User: How does an antibody grip a site where exposed hydrophobic side chains lie beside positive charges? The target is the SCP2 domain of mouse peroxisomal multifunctional enzyme type 2.

Target: SALVFGEIGRRLKSVGREVVKKANAVFEWHITKGGTVAAKWTIDLKSGSGEVYQGPAKGSADVTIIISDEDFMEVVFGKLDPQKAFFSGRLKARGNIMLSQKLQMILKDYAKL

Starting Fv: VH: QVQLVQSGAEVKKPGASVKVSCKAFGYTFTDDDMHWVRQAPGQGLEWVGWIDPEDGKTNYAQKFQGRVTMTRDTSISTAYMELSRLRSDDTAVYYCARMLLSRGTLGIWGQGTMVTVSS VL: DIQMTQSPSSVSASVGDRVTIACRASESISKFFNWYQQRPGKAPQLLIYAASSLASGVPSRFSGSGSGTDFTLTINSLQPEDFATYYCQQVANYPLTFGGGTKLEIK

Co-folded model of the target and the binder:
Amino acid sequence: SALVFGEIGRRLKSVGREVVKKANAVFEWHITKGGTVAAKWTIDLKSGSGEVYQGPAKGSADVTIIISDEDFMEVVFGKLDPQKAFFSGRLKARGNIMLSQKLQMILKDYAKL
Amino acid sequence: QVQLVQSGAEVKKPGASVKVSCKAFGYTFTDDDMHWVRQAPGQGLEWVGWIDPEDGKTNYAQKFQGRVTMTRDTSISTAYMELSRLRSDDTAVYYCARMLLSRGTLGIWGQGTMVTVSS
Amino acid sequence: DIQMTQSPSSVSASVGDRVTIACRASESISKFFNWYQQRPGKAPQLLIYAASSLASGVPSRFSGSGSGTDFTLTINSLQPEDFATYYCQQVANYPLTFGGGTKLEIK
């Protein structure tokens, strides 16, 4: 999952202002392995051209998403719909859950890998 | 047997504080947020806020900001809600409820704690 | 804040009747929407989640529908235990908000 977050960060250097306008939110990710949190990542699309960094949100997150590493990769590759994952229990979320509709936009170019 | 057991009824005077406890049984206390919801006599349900038992992070409805404090003690699987500077319109049953983050549901509720504020 | 407007505030019905309760959100909430049942003197209980999914142990005479802003709860063939107050709730964003409730009374 770290490679995906790194790629999103690199992509924001070119398209970040457009993505920030559309998302206008801070996404905090808790990636789990074996049922425990293995890594935390933040995608900050609320100001400037956006930023991706390891760790919890430095301010307030608009949504916190808890997902296994395996299921996260399935979302990235377009095999798992985020809202369907939420209602089936494979994705947990806290906060503005409507923002889950923007996850495919955030992950869209990485799914081509 | 998942259940939430709350502390007993309280009678308070205006200006006092009340602290209600909620003890969790039958699940891992730190896995899910604990929400608090109140209900004035004969009225509907009003969300007060939540606490994440793992790290103590809280979120309060604006109406209660500055008067409510939510805490927890993970060693005894217990969440607390303290409401200060009580007014007569704080008279209500206060419920704790477990939020299942995967479906966004308040699936398990405590039995409720009646807090009566009268002069 | 997302306002939840519930109607009617009360309804009188007989055992065996079909009852429909409506709830409207002030903005689109997709299917991030629940129904709760509260019997007199008891805590609320989850009835329906995701607008239309029955919680564990809920009889099939209960059904929910809707997405976006308009939601309904339908109870087919009312039973004596169904006389309670019903609350809708959005879980799309904080603060979490409930409808004002619908009290279902025996006629």

Advisor: Initially, VL covers the target's Phe86, Phe87, Ile97 and Met98, while VH meets its Lys92 and Arg94. All structures and binding changes here are computed, not measured. Numbering runs sequentially along each chain; binder residues carry VH or VL, and unlabelled ones are the target's. Each round edits the template, the best design so far.

User: What does VL L54R in CDR-L2 do?

Advisor: Predicted binding is about unchanged, so the template stays. Neither leucine nor arginine makes lasting contact with the target here.

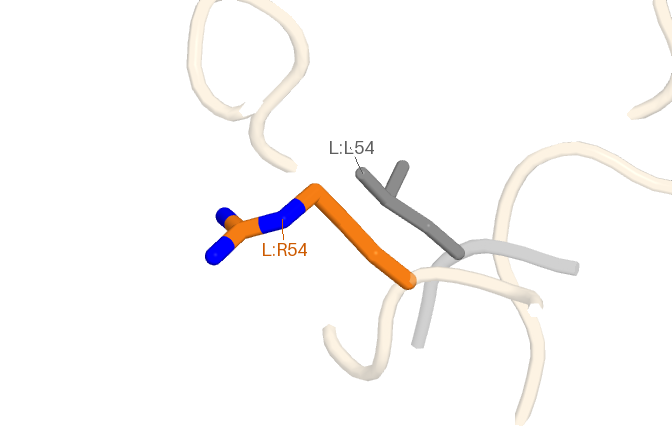
VL L54R, with the old side chain gray and the new orange; target residues, blue in close-ups, are too distant to appear. In every panel, a dashed line is a polar contact in that particular model; the text goes by what most predictions agree on, which may be fewer bonds.

User: What about VH D52E and L101E with VL A50M?

Advisor: They are expected to hurt badly. In the template, VH Asp52 pairs with Arg94, VH Leu101 lies against Lys92, and VL Ala50 meets Phe87. The variant cannot be placed reliably, leaving the cause unclear.

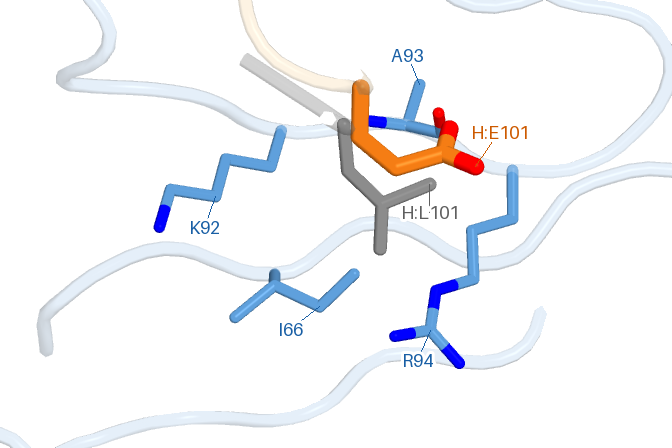
VH L101E beside target Ile66, Lys92, Ala93 and Arg94.

User: And VH D52E with S102D?

Advisor: This pair is predicted to bind far worse. VH Glu52 keeps the Arg94 salt bridge, but VH residue 102 moves from Gly89 to Lys92, and VH Leu101 loses its backbone hydrogen bond to Ala93. A disturbed CDR-H3 may outweigh any attraction from the added charge.

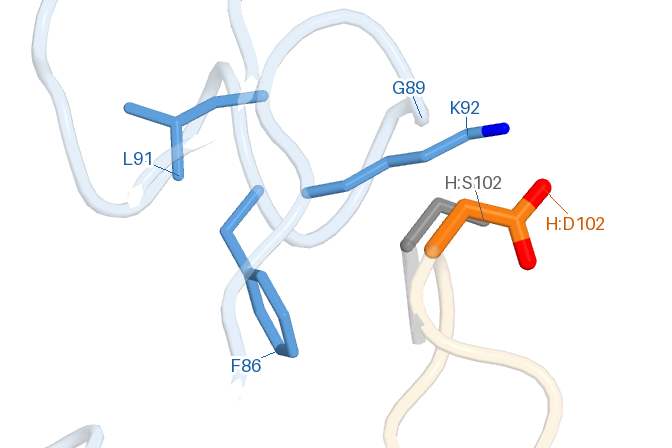
VH S102D with target Phe86, Gly89, Leu91 and Lys92.

User: How do VL S30A and F32Y fare in CDR-L1?

Advisor: They are expected to hurt. Both positions keep their hydrophobic contacts, and the tyrosine adds a hydrogen bond to Ser100, but CDR-H3 loses packing against Lys92 and Gly89. The local gain may come at a cost elsewhere.

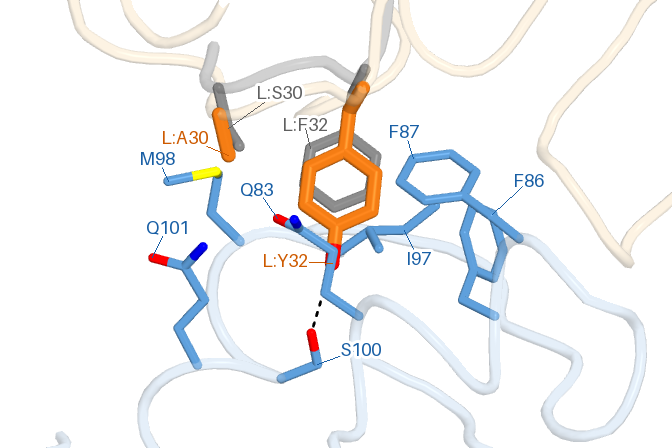
VL F32Y and S30A near target Phe86, Phe87, Met98 and Ser100.

User: What of VH W50E with VL I29M and F32M?

Advisor: Predicted binding is far worse, with no dependable placement. VL Ile29 is peripheral, but VH Trp50 rests against Arg94 and VL Phe32 spans the hydrophobic patch, so losing those rings is a plausible cause.

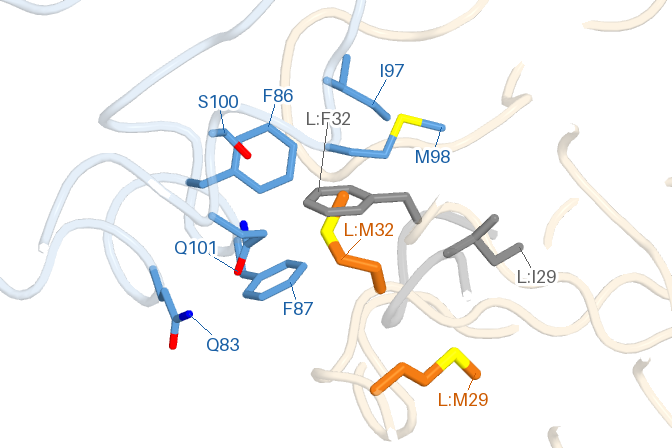
VL F32M and I29M near target Phe86, Phe87, Ile97 and Met98.

User: And VH R103S with VL Y94S?

Advisor: These are expected to hurt greatly. VH Arg103 only grazes Phe86 and Phe87, while VL Tyr94 covers Arg94 and Gly95. Serines offer less surface, but the new arrangement is too uncertain to explain the loss.

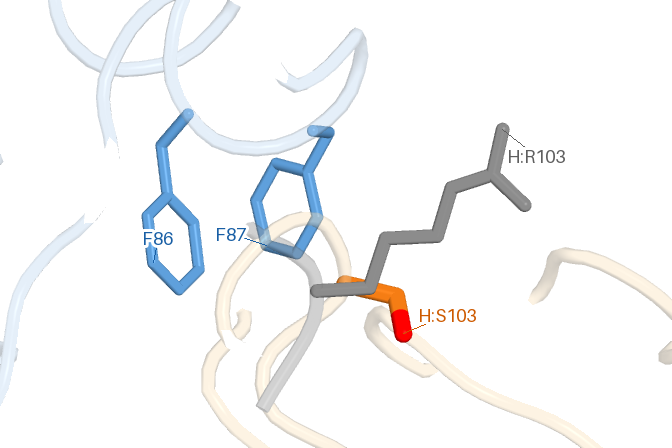
VH R103S beside target Phe86 and Phe87.

User: What happens with VH D52Q and S102F?

Advisor: Predicted binding stays level, and the template is retained. Glutamine replaces the Arg94 salt bridge with a hydrogen bond and packing, while phenylalanine reaches Lys92 as well as Gly89. The edits could be individually neutral or cancel out.

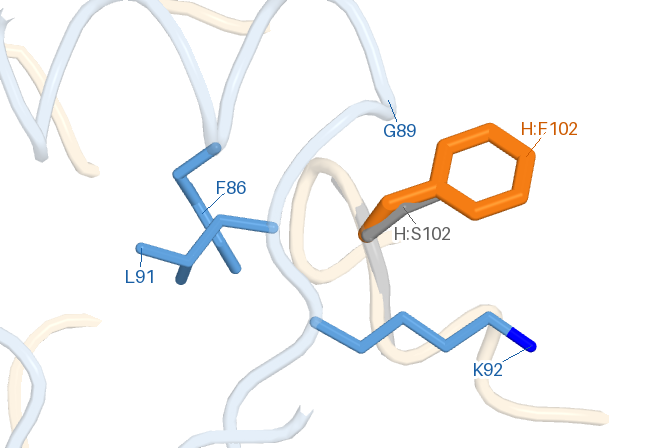
VH S102F with target Phe86, Gly89, Leu91 and Lys92.

User: What about VL K31I in CDR-L1?

Advisor: It is predicted to bind better and becomes the template. Lysine merely brushes Phe87, whereas isoleucine settles against it. A branched hydrocarbon probably covers that ring better than a flexible, charged side chain.

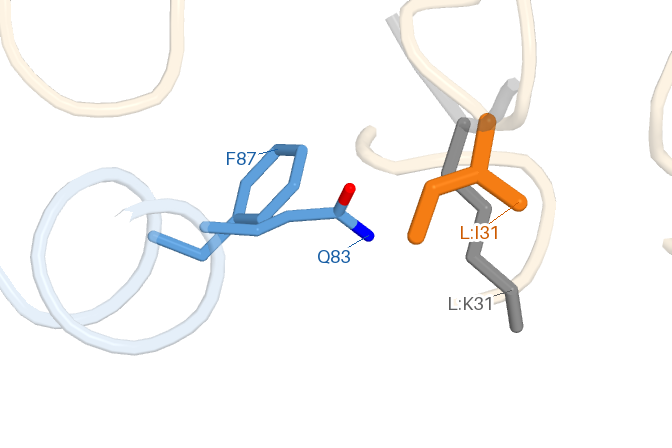
VL K31I beside target Gln83 and Phe87.

User: And next door, VL S30M?

Advisor: It is expected to make little difference and is not kept. Methionine retains the Met98 contact and reaches Gln101, but VH Ser102 leaves Gly89, perhaps offsetting the gain.

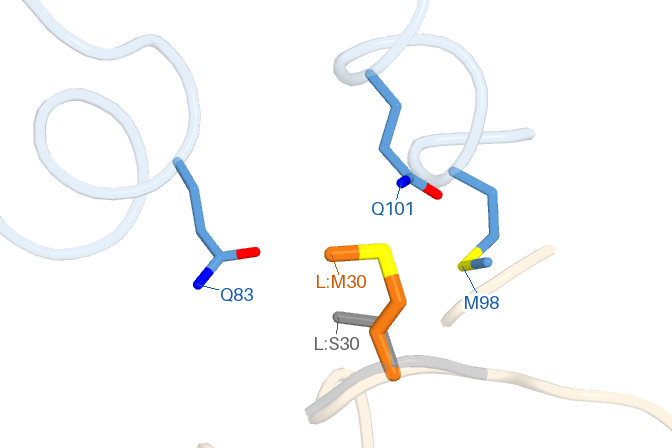
VL S30M with target Gln83, Met98 and Gln101.

User: What do VH L101G and VL Y94P do in the CDR3 loops?

Advisor: Together they are expected to help slightly, and both enter the template. VH Leu101 touches Lys92 and Arg94 and bonds to Ala93's backbone; glycine bonds to Gly89's backbone instead. Proline keeps the tyrosine's Gly95 contact.

The binder shifts: VH Asp33 switches from Arg94 to Lys92, VH Asp52 gains Lys92, and VH Asp55 pairs with Arg94, although VL Ile31 leaves Phe87. Smaller side chains and altered backbone flexibility may permit this rearrangement, but neither edit can be credited alone.

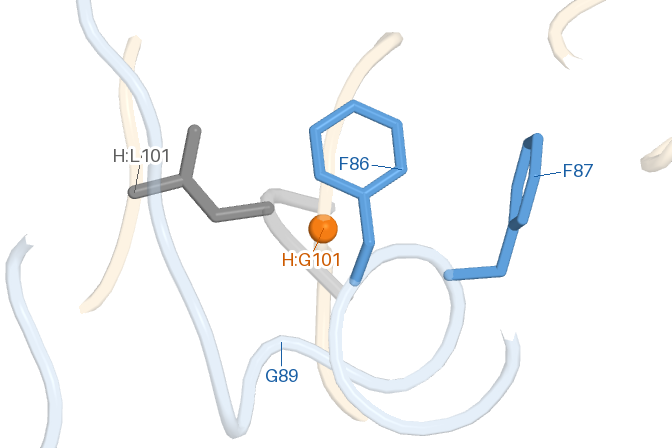
VH L101G near target Phe86, Phe87 and Gly89, with the old binder overlaid on the new pose.

User: How does VL V91I fare in CDR-L3?

Advisor: Predicted binding is about the same, so valine stays. The larger isoleucine reaches Phe86 as well as Phe87, but VH Asp33 and VH Asp52 lose their salt bridges to Lys92, possibly an even trade.

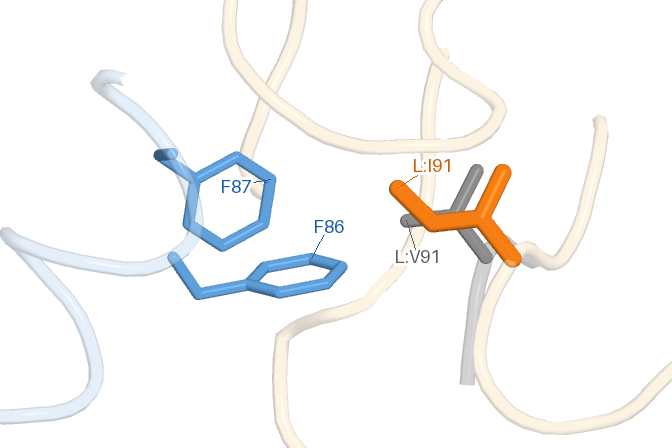
VL V91I beside target Phe86 and Phe87.

User: And VH D31W and L100H with VL A92Y?

Advisor: The combination is predicted to bind worse. Tryptophan turns a marginal contact into packing against Ile66 and Lys92, but histidine gives up the leucine's hold on Phe86, and tyrosine loses the alanine's backbone hydrogen bond to Ile97. The binder shifts, and those losses seem to dominate.

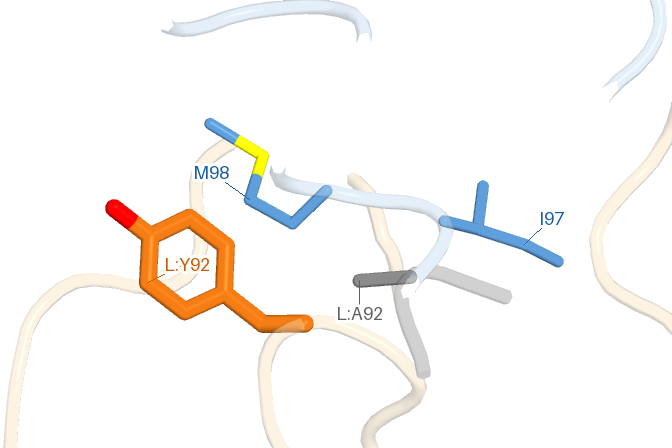
VL A92Y beside target Ile97 and Met98.

User: What about VH D55Q with VL A50I and N93Y?

Advisor: This round is expected to hurt severely. It removes the charge pairing VH Asp55 with Arg94 and enlarges the side chains facing Phe87 and Asn96. Crowding is possible, but the modelled placement is too unreliable to tell.

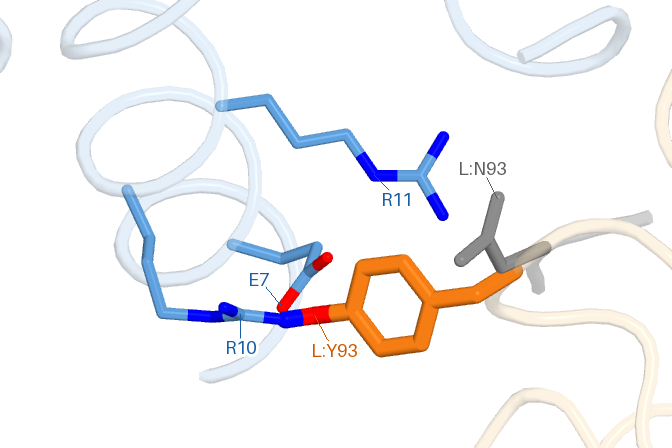
VL N93Y near target Glu7, Arg10 and Arg11, with the old binder overlaid on the new pose.

User: What does VH L100I do in CDR-H3?

Advisor: It is predicted to bind far worse. Leucine rests against Phe86, while isoleucine finds no stable partner, and salt bridges to Lys92 and Arg94 also disappear. Branching nearer the backbone may reshape the loop, even with size unchanged.

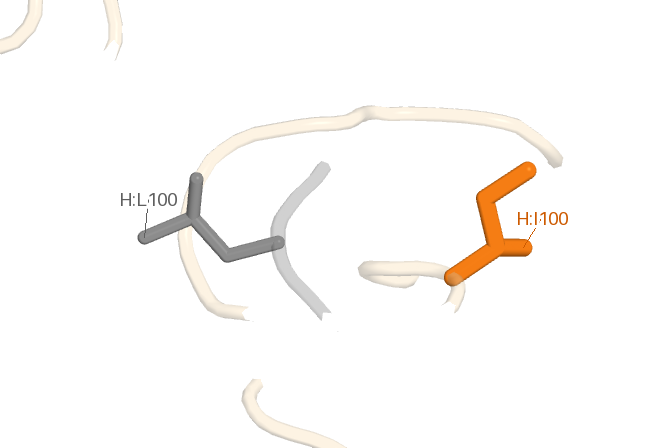
VH L100I, with the old binder overlaid on the new pose and no target residue close enough to draw.

User: And VL F33Y with P94D?

Advisor: They are expected to hurt. Either ring at VL position 33 only skims Phe87, while aspartate largely loses the proline's contact with Gly95. VH Asp52 also loses its bridges to Lys92 and Arg94, suggesting that the disturbance spreads.

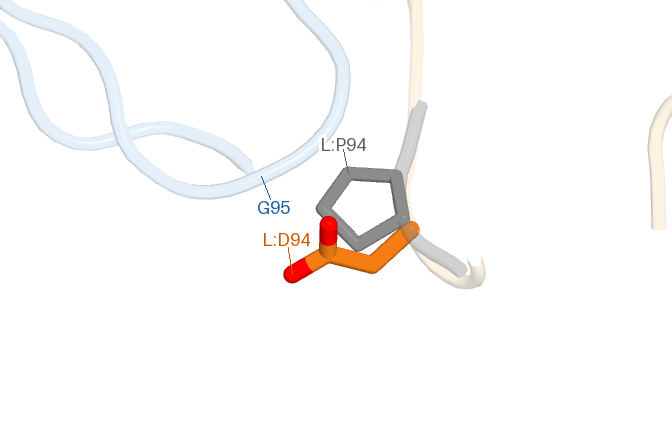
VL P94D beside target Gly95.

User: What of VL I29V in CDR-L1?

Advisor: No real change is predicted, and the template stands. Both side chains scarcely reach Met98, so the missing carbon probably matters little.

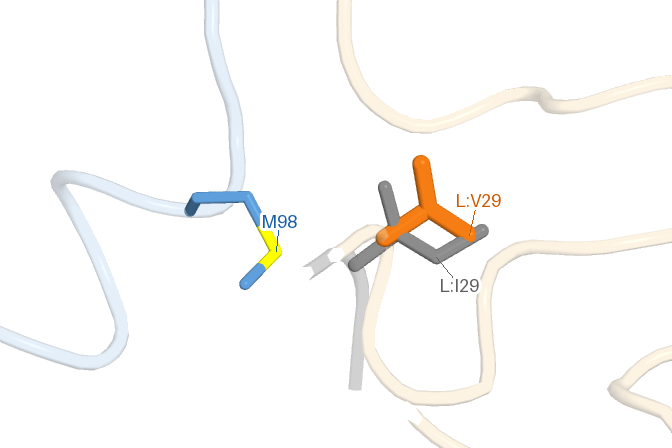
VL I29V beside target Met98.

User: How about VH W50Q with VL S28V?

Advisor: This pair is predicted to bind worse. VL position 28 remains at the fringe of Met98, whereas glutamine loses the tryptophan's contact with Arg94, and VH Leu100 leaves Phe86. A broad ring suits arginine's flat charged group, making W50Q the likelier cause.

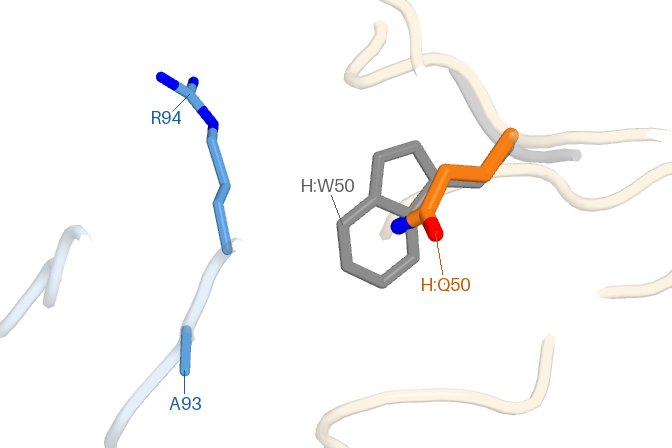
VH W50Q near target Ala93 and Arg94.

User: And VH D33I and E54Y with VL V91I?

Advisor: They are expected to help, and all join the template. In CDR-H1, isoleucine trades a Lys92 salt bridge for packing against Lys92 and Arg94, whose long side chains offer hydrocarbon as well as charge. In CDR-H2, glutamate hardly reaches Gly35, whereas tyrosine lies against Thr36 and Val37 and hydrogen-bonds to Val37's backbone.

VL Ile91 again adds Phe86, while VH Leu100 and VL Ile31 gain Phe87. Since V91I alone is about neutral, the gain probably needs one or both VH edits.

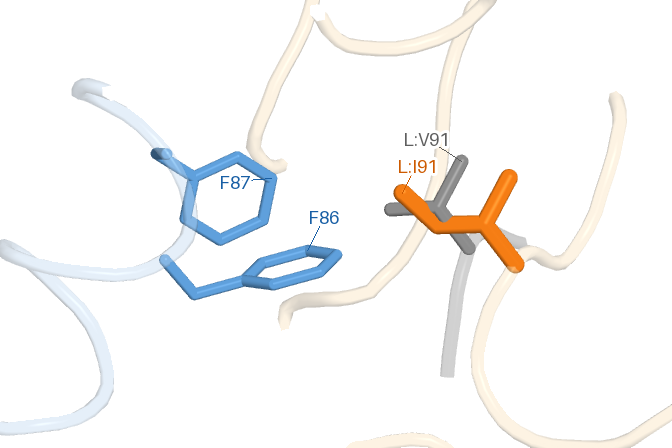
VL V91I with target Phe86 and Phe87.

User: What do VL F32T and I91M do?

Advisor: The variant is predicted to bind far worse, so the template stays. There, VL Phe32 spans Gln83, Phe86, Phe87, Ile97 and Met98, while VL Ile91 sits against both target rings. A small threonine and a flexible methionine probably cover this patch less well, but without a reliable placement, neither the new contacts nor each edit's share is known.

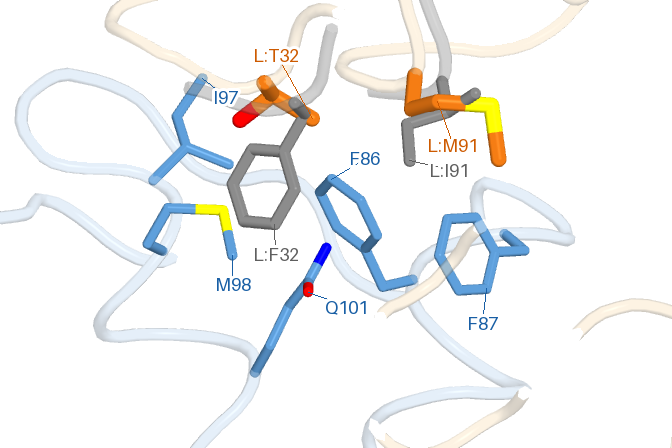
VL F32T and I91M near target Phe86, Phe87, Ile97 and Met98, with the old binder overlaid on the new pose.

User: Which design comes out best overall?

Advisor: The template carrying VH D33I, E54Y and L101G with VL K31I, V91I and Y94P. It is predicted to bind far better than the start, with a confidently modelled interface.

Final Fv: VH: QVQLVQSGAEVKKPGASVKVSCKAFGYTFTDDIMHWVRQAPGQGLEWVGWIDPYDGKTNYAQKFQGRVTMTRDTSISTAYMELSRLRSDDTAVYYCARMLGSRGTLGIWGQGTMVTVSS VL: DIQMTQSPSSVSASVGDRVTIACRASESISIFFNWYQQRPGKAPQLLIYAASSLASGVPSRFSGSGSGTDFTLTINSLQPEDFATYYCQQIANPPLTFGGGTKLEIK

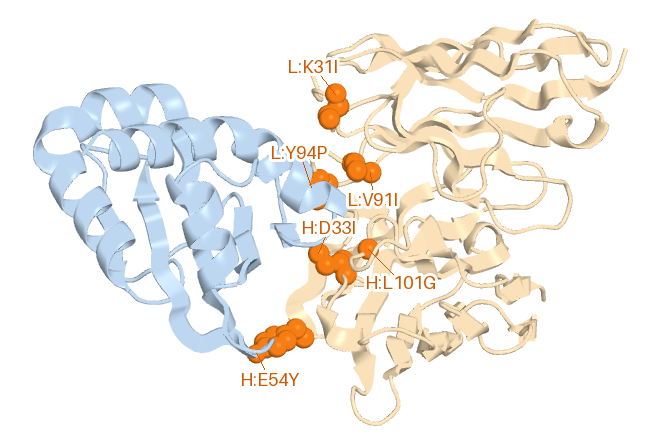
The final complex, with the target pale blue, the binder pale orange and side chains that differ from the start as orange spheres.

User: So what does this target want from a binder?

Advisor: The predictions favor close hydrophobic cover of Phe86 and Phe87 by VL Phe32, VL Ile91 and VH Leu100, with VL Ile31 and a small VL Ala50 against Phe87. Alongside, VL Ala92 bonds to Ile97's backbone and VL Pro94 meets Gly95.

Around Lys92 and Arg94, they favor charge combined with packing: acids at VH Asp52 and VH Asp55, a ring at VH Trp50 and hydrocarbon at VH Ile33. VH Tyr54 extends the interface to Thr36 and Val37.

They disfavor isoleucine at VH position 100. With less certainty, because those edits come in groups, they also disfavor removing the rings of VH Trp50 or VL Phe32, enlarging VL Ala50 or VL Ala92, and placing acids at VH positions 101 and 102 or VL position 94, despite the positive charges nearby.